# Substitutions in a nanobody against a bacteriocin immunity protein

The target is a bacteriocin immunity protein from *Lactiplantibacillus*.

Target sequence: MCNVKSEVQGIIQDLYQELAPTAANQEIRAALLKAHQQLKQAPQLDHALIKRLTNDVTYNIFTKQLRLTPTENLLVSELLSVSHRLSA

Starting nanobody, numbered sequentially: ELQLVESGGGLVQAGGSLTVSCAASGFVRSIVYMGWSRQAPGKERELVAMIEGSGTTHYADTVEGRFTISRDNAKNTLYLQMNSLKPEDTAMYYCVALVIVALVPDSGNNFYWGQGTQVTVSG

Predicted starting complex, target first:
């Protein structure tokens, strides 16, 4: 188990860094930061937190019609993939 | 490639009802969200209803209680049932989908739109 928590933490950190600090990205960046802090504090990976983060990210993309760069798109797709694996 | 085709628009009297449909074809399994946006003359597009993969629905305050979004997964068809229509609902109604996949040939464009269907509510 090399180590779905580390994988998720990496995705979150990379996506936060890729998203420019604009008003359009503010809610997504805040959700990523909050998830980062919660994962650091928890002894075990909280699957529900990852599902909620993924929903918050994709909800904001859809409702604000945000256009993703190729790198951002890849990272969001990886977050979706991990979220699906944790829900199985 | 994902294609969205709307139908069912038309002229309806105030207080009336109308259902618009959106048939999806192509990469339907990669759709994260689907929804309906509308654009009235001289106004910006407004997302009026959306449905998540889970089936959870969301509505704009302006249509909540009057509009119902639903999906037939067997037909890959999205519906918007519009009741108690008002002249203010007059707009071009567009089906919209968000697709997120690892390798996107048209990078940066995760949104797919239909051509729109006109709904006109006369008073």

Every structure and every effect on binding described here comes from computation rather than experiment.

## Trial 1

The first variant is Ile100→Thr + Asn109→Ser, both in the binder's CDR3 loop. Ile100 rests on target Val76, Ser77 and Leu80, while Asn109 grazes target Arg67. All told, the variant is predicted to bind more weakly, so the starting nanobody remains the working design.

The binder shifts, and Thr100 only brushes Leu80. Losing nonpolar cover on this helix is the likely cost, although the substitutions are not tested separately.

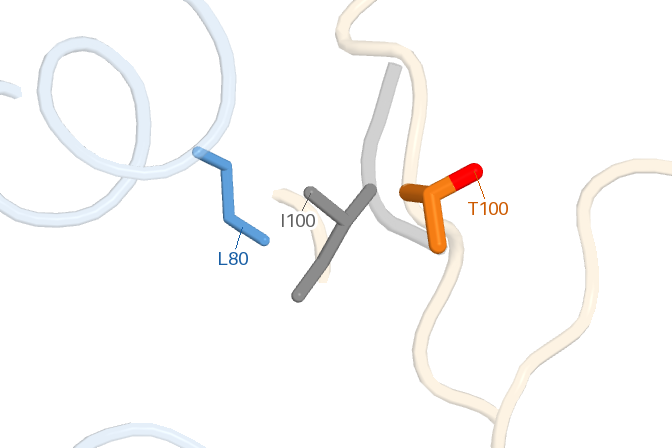
Ile100→Thr near target Leu80, with the old binder overlaid on the new pose (old side chain gray, new orange, target residues blue). In every panel, a dashed line is a polar contact in that particular model; the text counts only contacts that most of the models share.

## Trial 2

Val101→Gln + Phe111→Leu also alters CDR3. The Val101 backbone hydrogen-bonds to target Asn73, and Phe111 lies against target Ile61, Phe62 and Gln65. The pair boosts predicted affinity and enters the working design.

Gln101 keeps the backbone bond, and Leu111 gives up Ile61. Binder Asn110 now meets target Arg67 and bonds to the backbone of Leu66 and Leu68, though binder Val32, Tyr33 and Met50 lose contacts. The smaller leucine may let the loop settle differently.

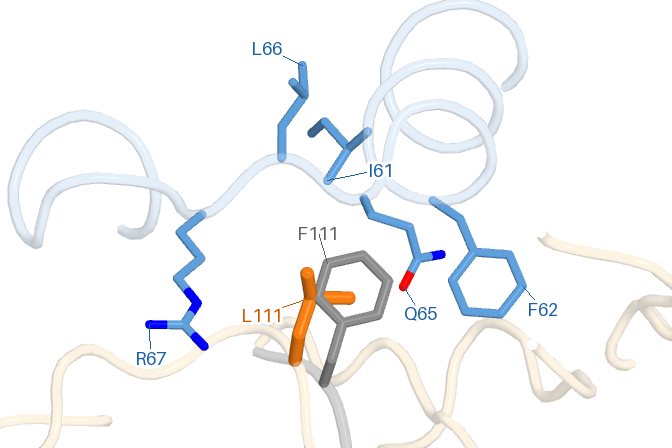
Phe111→Leu beside target Ile61, Phe62 and Gln65.

## Trial 3

Leu111→Phe restores the ring where leucine touches target Phe62 and Gln65. Per the model, this probably lowers affinity, and leucine stays.

The ring regains target Ile61, but binder Asn110 trades its contacts with target residues 66–68 for a bond to Asn73. Leucine's advantage in this background may therefore be indirect.

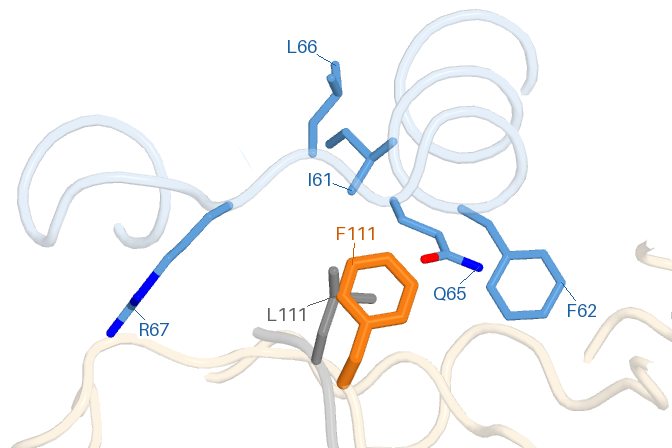
Leu111→Phe beside target Ile61, Phe62 and Gln65.

## Trial 4

Tyr33→Trp enlarges a CDR1 residue that hydrogen-bonds to target Thr58 and lies across Thr58, Tyr59 and Phe62. Against the working design, modelled binding is stronger, and tryptophan is carried forward.

Trp33 preserves these interactions. Binder Val32 gains target Thr58 and Leu80, and binder Met50 gains Thr63, although Asn110 releases target residues 66–68. The broader indole plausibly fits this helical face more snugly while still donating a hydrogen bond.

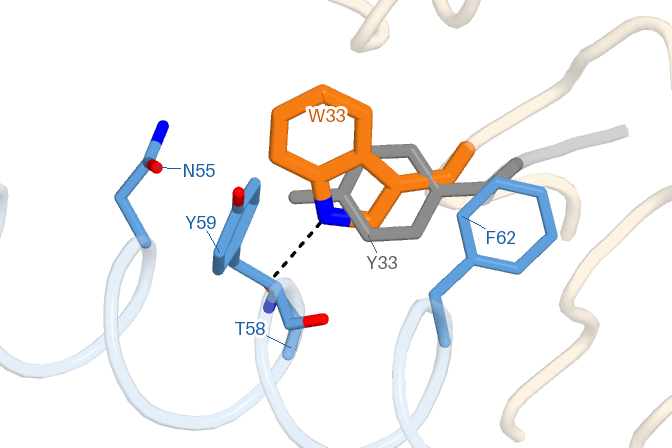
Tyr33→Trp against target Asn55, Thr58, Tyr59 and Phe62.

## Trial 5

Gly35→Ala + Leu98→His changes a CDR1 glycine that skims target Phe62 and a CDR3 leucine seated on target Thr58, Ile61 and Phe62. The computed effect on binding is highly unfavorable, and both are discarded.

The variant cannot be placed reliably on the target. Histidine may be too polar here, or alanine's methyl group may crowd Phe62.

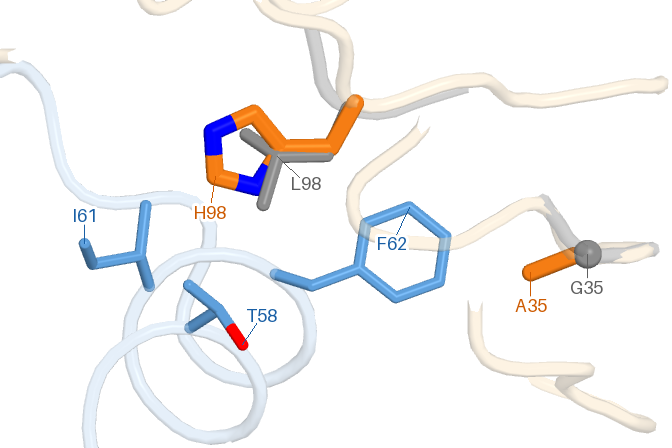
Gly35→Ala + Leu98→His overlaid on the earlier pose, with target Thr58, Ile61 and Phe62.

## Trial 6

In Met50→Tyr + Asn109→Glu, the outgoing CDR2 methionine contacts target Tyr59, Phe62 and Thr63, and the asparagine grazes target Arg67. Overall, the variant is expected to bind more weakly and is set aside.

Tyr50 reaches the same partners, Glu109 has no stable contact, and binder Val32 loses target Leu80. A rigid ring may fit less comfortably than flexible methionine, but this pair alone cannot establish that.

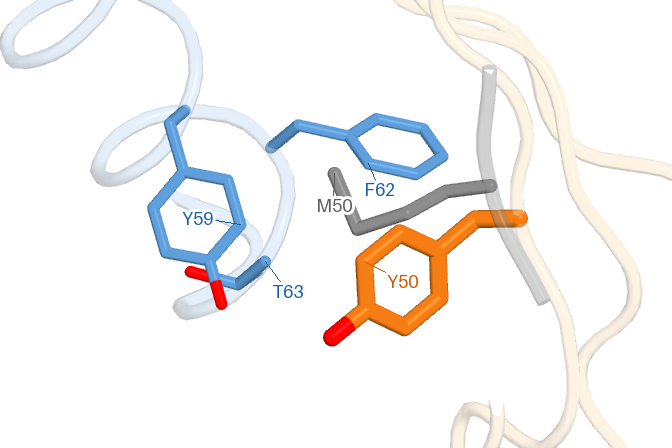
Met50→Tyr against target Tyr59, Phe62 and Thr63.

## Trial 7

Glu52→Asn shortens and neutralizes a CDR2 side chain in light contact with target Asn55. The substitution raises predicted affinity and joins the working design.

Asn52 touches Asn55 just as lightly, so the contacts do not explain the gain. Removing a charge from the interface edge might reduce the cost of displacing water.

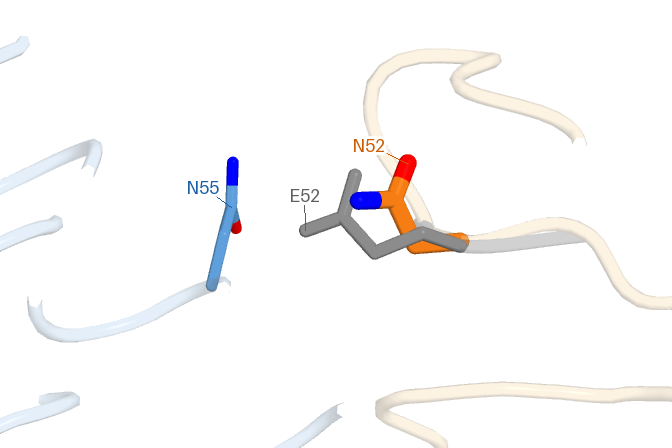
Glu52→Asn near target Asn55.

## Trial 8

Leu98→Ile rearranges the side chain resting on target Thr58, Ile61 and Phe62. The model suggests that affinity falls, so leucine is retained.

Ile98 holds Ile61 and Phe62 but loses Thr58. Because the two isomers are similarly hydrophobic, the position of the branch probably matters.

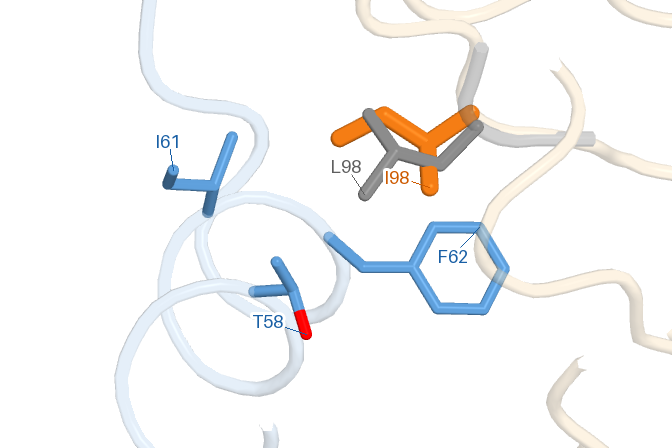
Leu98→Ile against target Thr58, Ile61 and Phe62.

## Trial 9

Leu98→Asp puts a charge where leucine meets target Thr58, Ile61 and Phe62. Relative to the working design, predicted binding is far weaker, and aspartate is rejected.

No dependable binding arrangement emerges. Burying a carboxylate against largely nonpolar side chains would probably strip away its water without supplying a compensating charge.

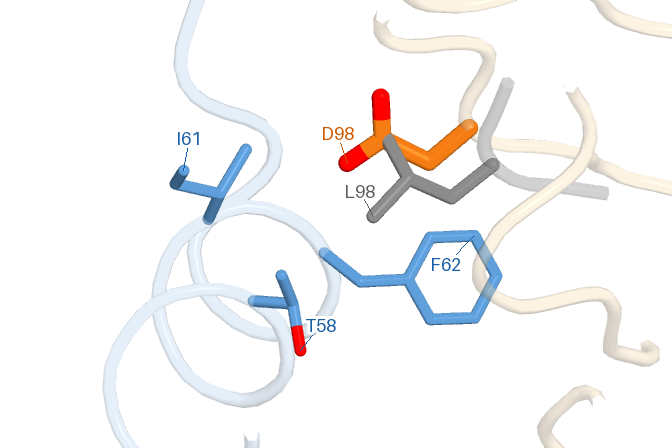
Leu98→Asp with target Thr58, Ile61 and Phe62.

## Trial 10

Gln101→Gly + Leu111→Phe replaces a glutamine whose backbone bonds to target Asn73 and a leucine touching target Phe62 and Gln65. The computed effect on binding is negligible, and the working design stands.

Gly101 keeps the bond and Phe111 adds target Ile61, while binder Leu98 loses target Thr58. Phenylalanine may cost less than in trial 3 because the Asn110 contacts it displaced there are already absent.

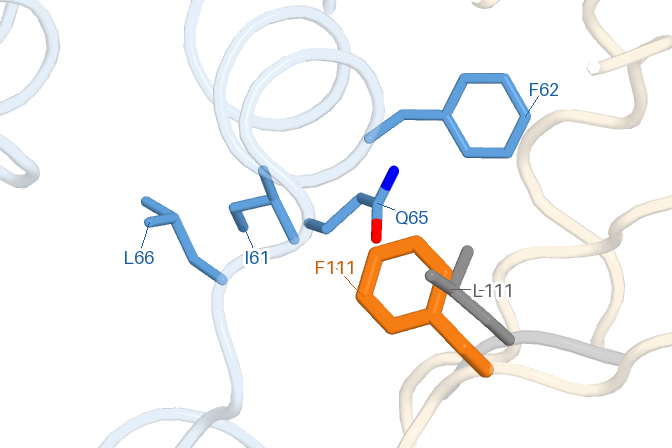
Leu111→Phe beside target Ile61, Phe62, Gln65 and Leu66.

## Trial 11

Gly108→Arg adds a long, charged side chain to a CDR3 residue that hydrogen-bonds with target Leu68, backbone to backbone. On balance, the variant is predicted to bind about as well, and glycine stays.

Arg108 lacks that bond and only brushes target Arg67, suggesting that the bond is dispensable.

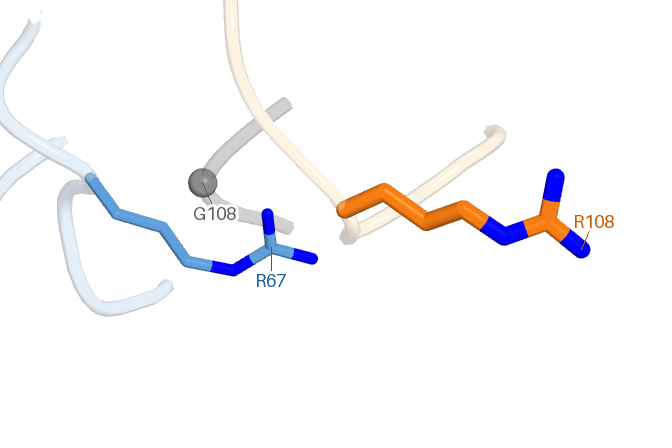
Gly108→Arg near target Arg67, with the old binder overlaid on the new pose.

## Trial 12

Gly53→Asp alters a CDR2 position with no persistent target contact. The substitution leaves modelled affinity essentially intact and is not adopted.

Asp53 just reaches target His84, apparently too loosely to matter.

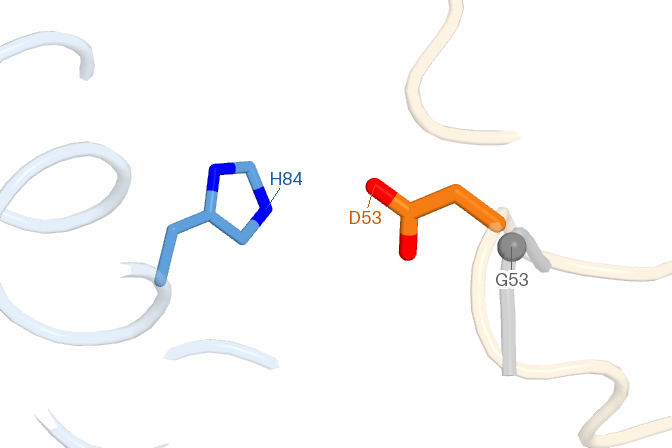
Gly53→Asp near target His84.

## Trial 13

Gln101→Gly, now alone, removes the side chain from a residue bonded to target Asn73. According to the model, affinity probably changes little, and glutamine remains.

The hydrogen bond survives because it uses the binder's backbone, which likely explains the tolerance.

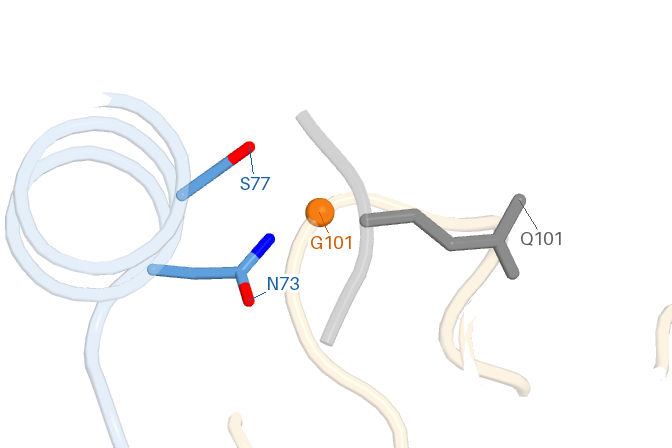
Gln101→Gly near target Asn73 and Ser77.

## Trial 14

Ala102→Ser adds a hydroxyl where CDR3 skims target Asn73, Leu74 and Ser77. Predicted binding is about equivalent to that of the working design, which keeps alanine.

Ser102 makes the same glancing contacts, so its hydroxyl seems to find no useful partner.

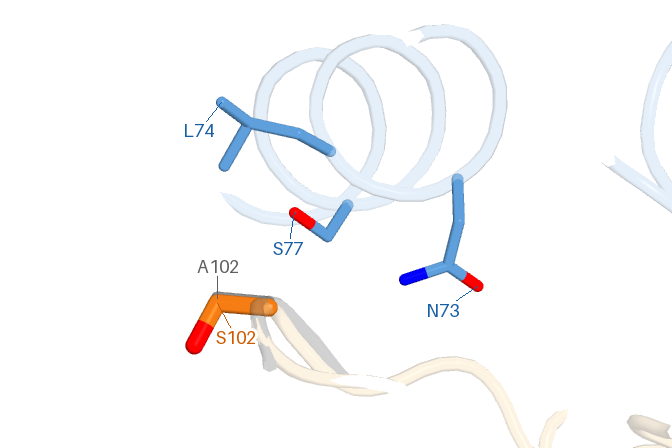
Ala102→Ser near target Asn73, Leu74 and Ser77.

## Trial 15

Trp33→Tyr reverts the residue that bonds to target Thr58 and covers Thr58, Tyr59 and Phe62. The modelled effect on binding is unfavorable, and tryptophan is kept.

Tyr33 touches the same residues but here lacks the hydrogen bond, and binder Val32 and Leu98 both lose Thr58. As in trial 4, tryptophan appears to help seat its neighbors.

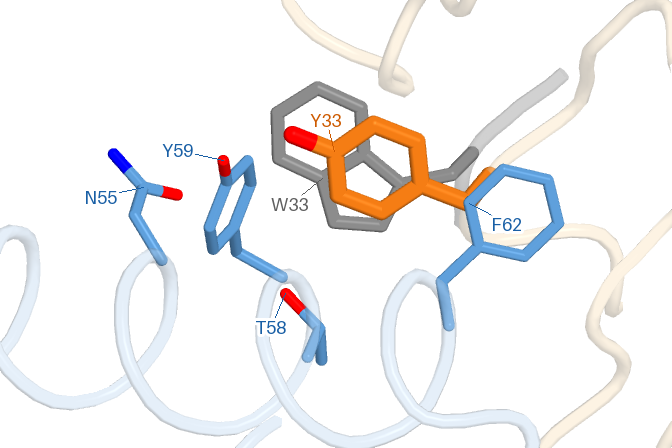
Trp33→Tyr against target Asn55, Thr58, Tyr59 and Phe62.

## Trial 16

Leu98→Phe offers an aromatic ring to leucine's partners, target Thr58, Ile61 and Phe62. All told, the variant is predicted to bind far more weakly and is dropped.

Phe98 touches the same residues, so the contacts leave the loss unexplained. Together with trials 8 and 9, it suggests a site sensitive to size and shape as well as polarity.

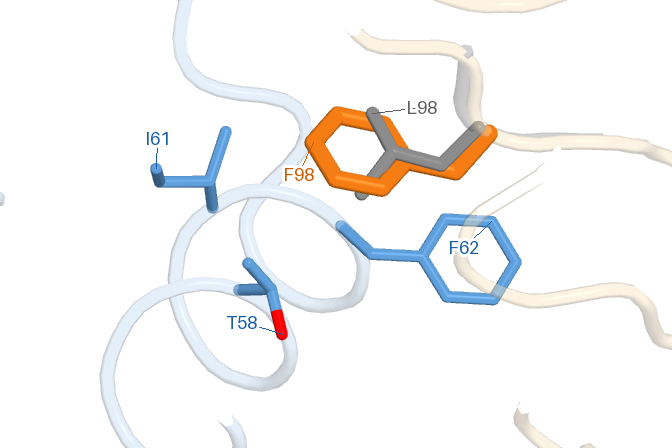
Leu98→Phe against target Thr58, Ile61 and Phe62.

## Trial 17

Trp33→Val + Ser107→Trp replaces the indole on target Thr58, Tyr59 and Phe62 and a CDR3 serine resting on target Pro70. The pair severely compromises predicted affinity, and neither is kept.

Val33 retains only Phe62, binder Met50 loses target Thr63, and Trp107 still meets Pro70. Valine's short reach is the likelier cause, though neither substitution is isolated.

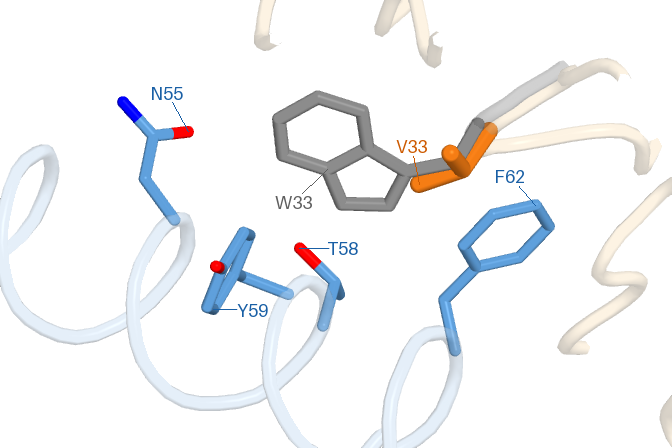
Trp33→Val with target Asn55, Thr58, Tyr59 and Phe62.

## Trial 18

Asn109→Glu places a negative charge where asparagine grazes target Arg67. Per the model, affinity is probably about the same, so asparagine stays.

Glu109 forms a salt bridge with Arg67, but competition from water may cancel its value. The result also points to Met50→Tyr as the likelier liability in trial 6.

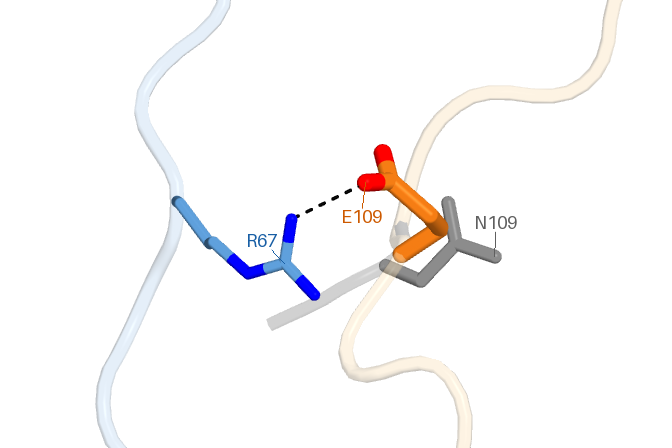
Asn109→Glu beside target Arg67.

## Trial 19

Ser107→Thr adds a methyl group to the serine lying against target Pro70. Compared with the working design, expected binding is much the same, and serine is retained.

Thr107 makes no lasting target contact, implying that the Pro70 contact contributes little.

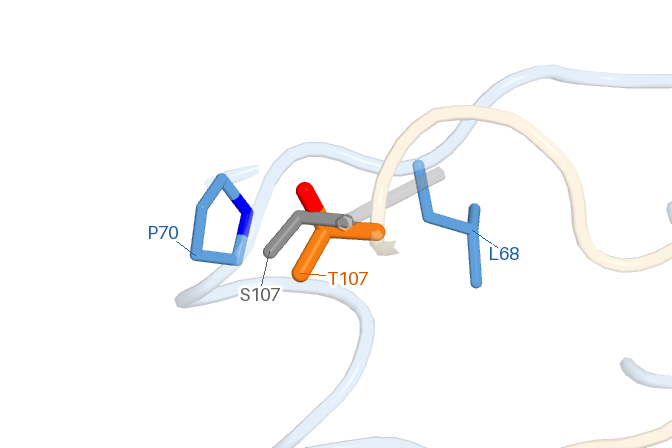
Ser107→Thr near target Leu68 and Pro70.

## The final design and what the target favors

The best design carries Tyr33→Trp + Glu52→Asn + Val101→Gln + Phe111→Leu and is predicted to bind far more strongly than the starting nanobody.

Final sequence: ELQLVESGGGLVQAGGSLTVSCAASGFVRSIVWMGWSRQAPGKERELVAMINGSGTTHYADTVEGRFTISRDNAKNTLYLQMNSLKPEDTAMYYCVALVIQALVPDSGNNLYWGQGTQVTVSG

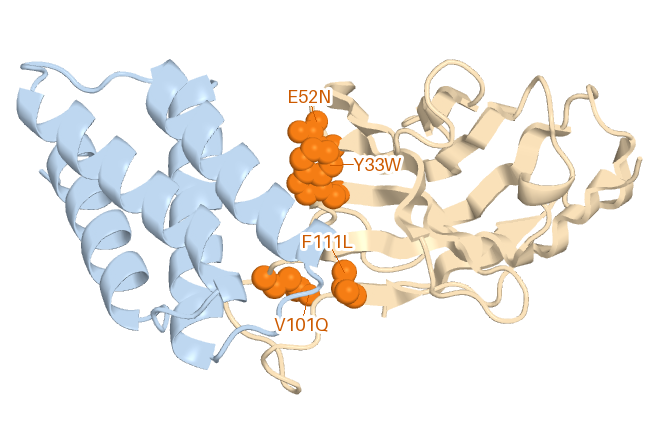
The final complex, with the target pale blue, the binder pale orange and side chains that differ from the start as orange spheres.

The predictions favor closely fitted, largely nonpolar cover over the target helix bearing Thr58, Tyr59, Ile61 and Phe62. Binder positions 33 and 98 matter most clearly, preferring tryptophan's broad, hydrogen-bonding ring and leucine's particular shape, respectively. Flexible Met50 and hydrophobic Ile100 also appear worth keeping, although that evidence comes from paired substitutions. Binder Leu47, His58 and Val96 contact the same helix but are untested.

On the binder's periphery, neutral asparagine is favored over glutamate at 52, while leucine's advantage at 111 depends on context. Positions 53, 101, 102 and 107–109 tolerate the single substitutions tried without a predicted gain, even when a salt bridge forms. The changes to avoid are a smaller residue at 33, a charged, aromatic or differently branched one at 98, and probably a rigid ring at 50 or a small polar side chain at 100.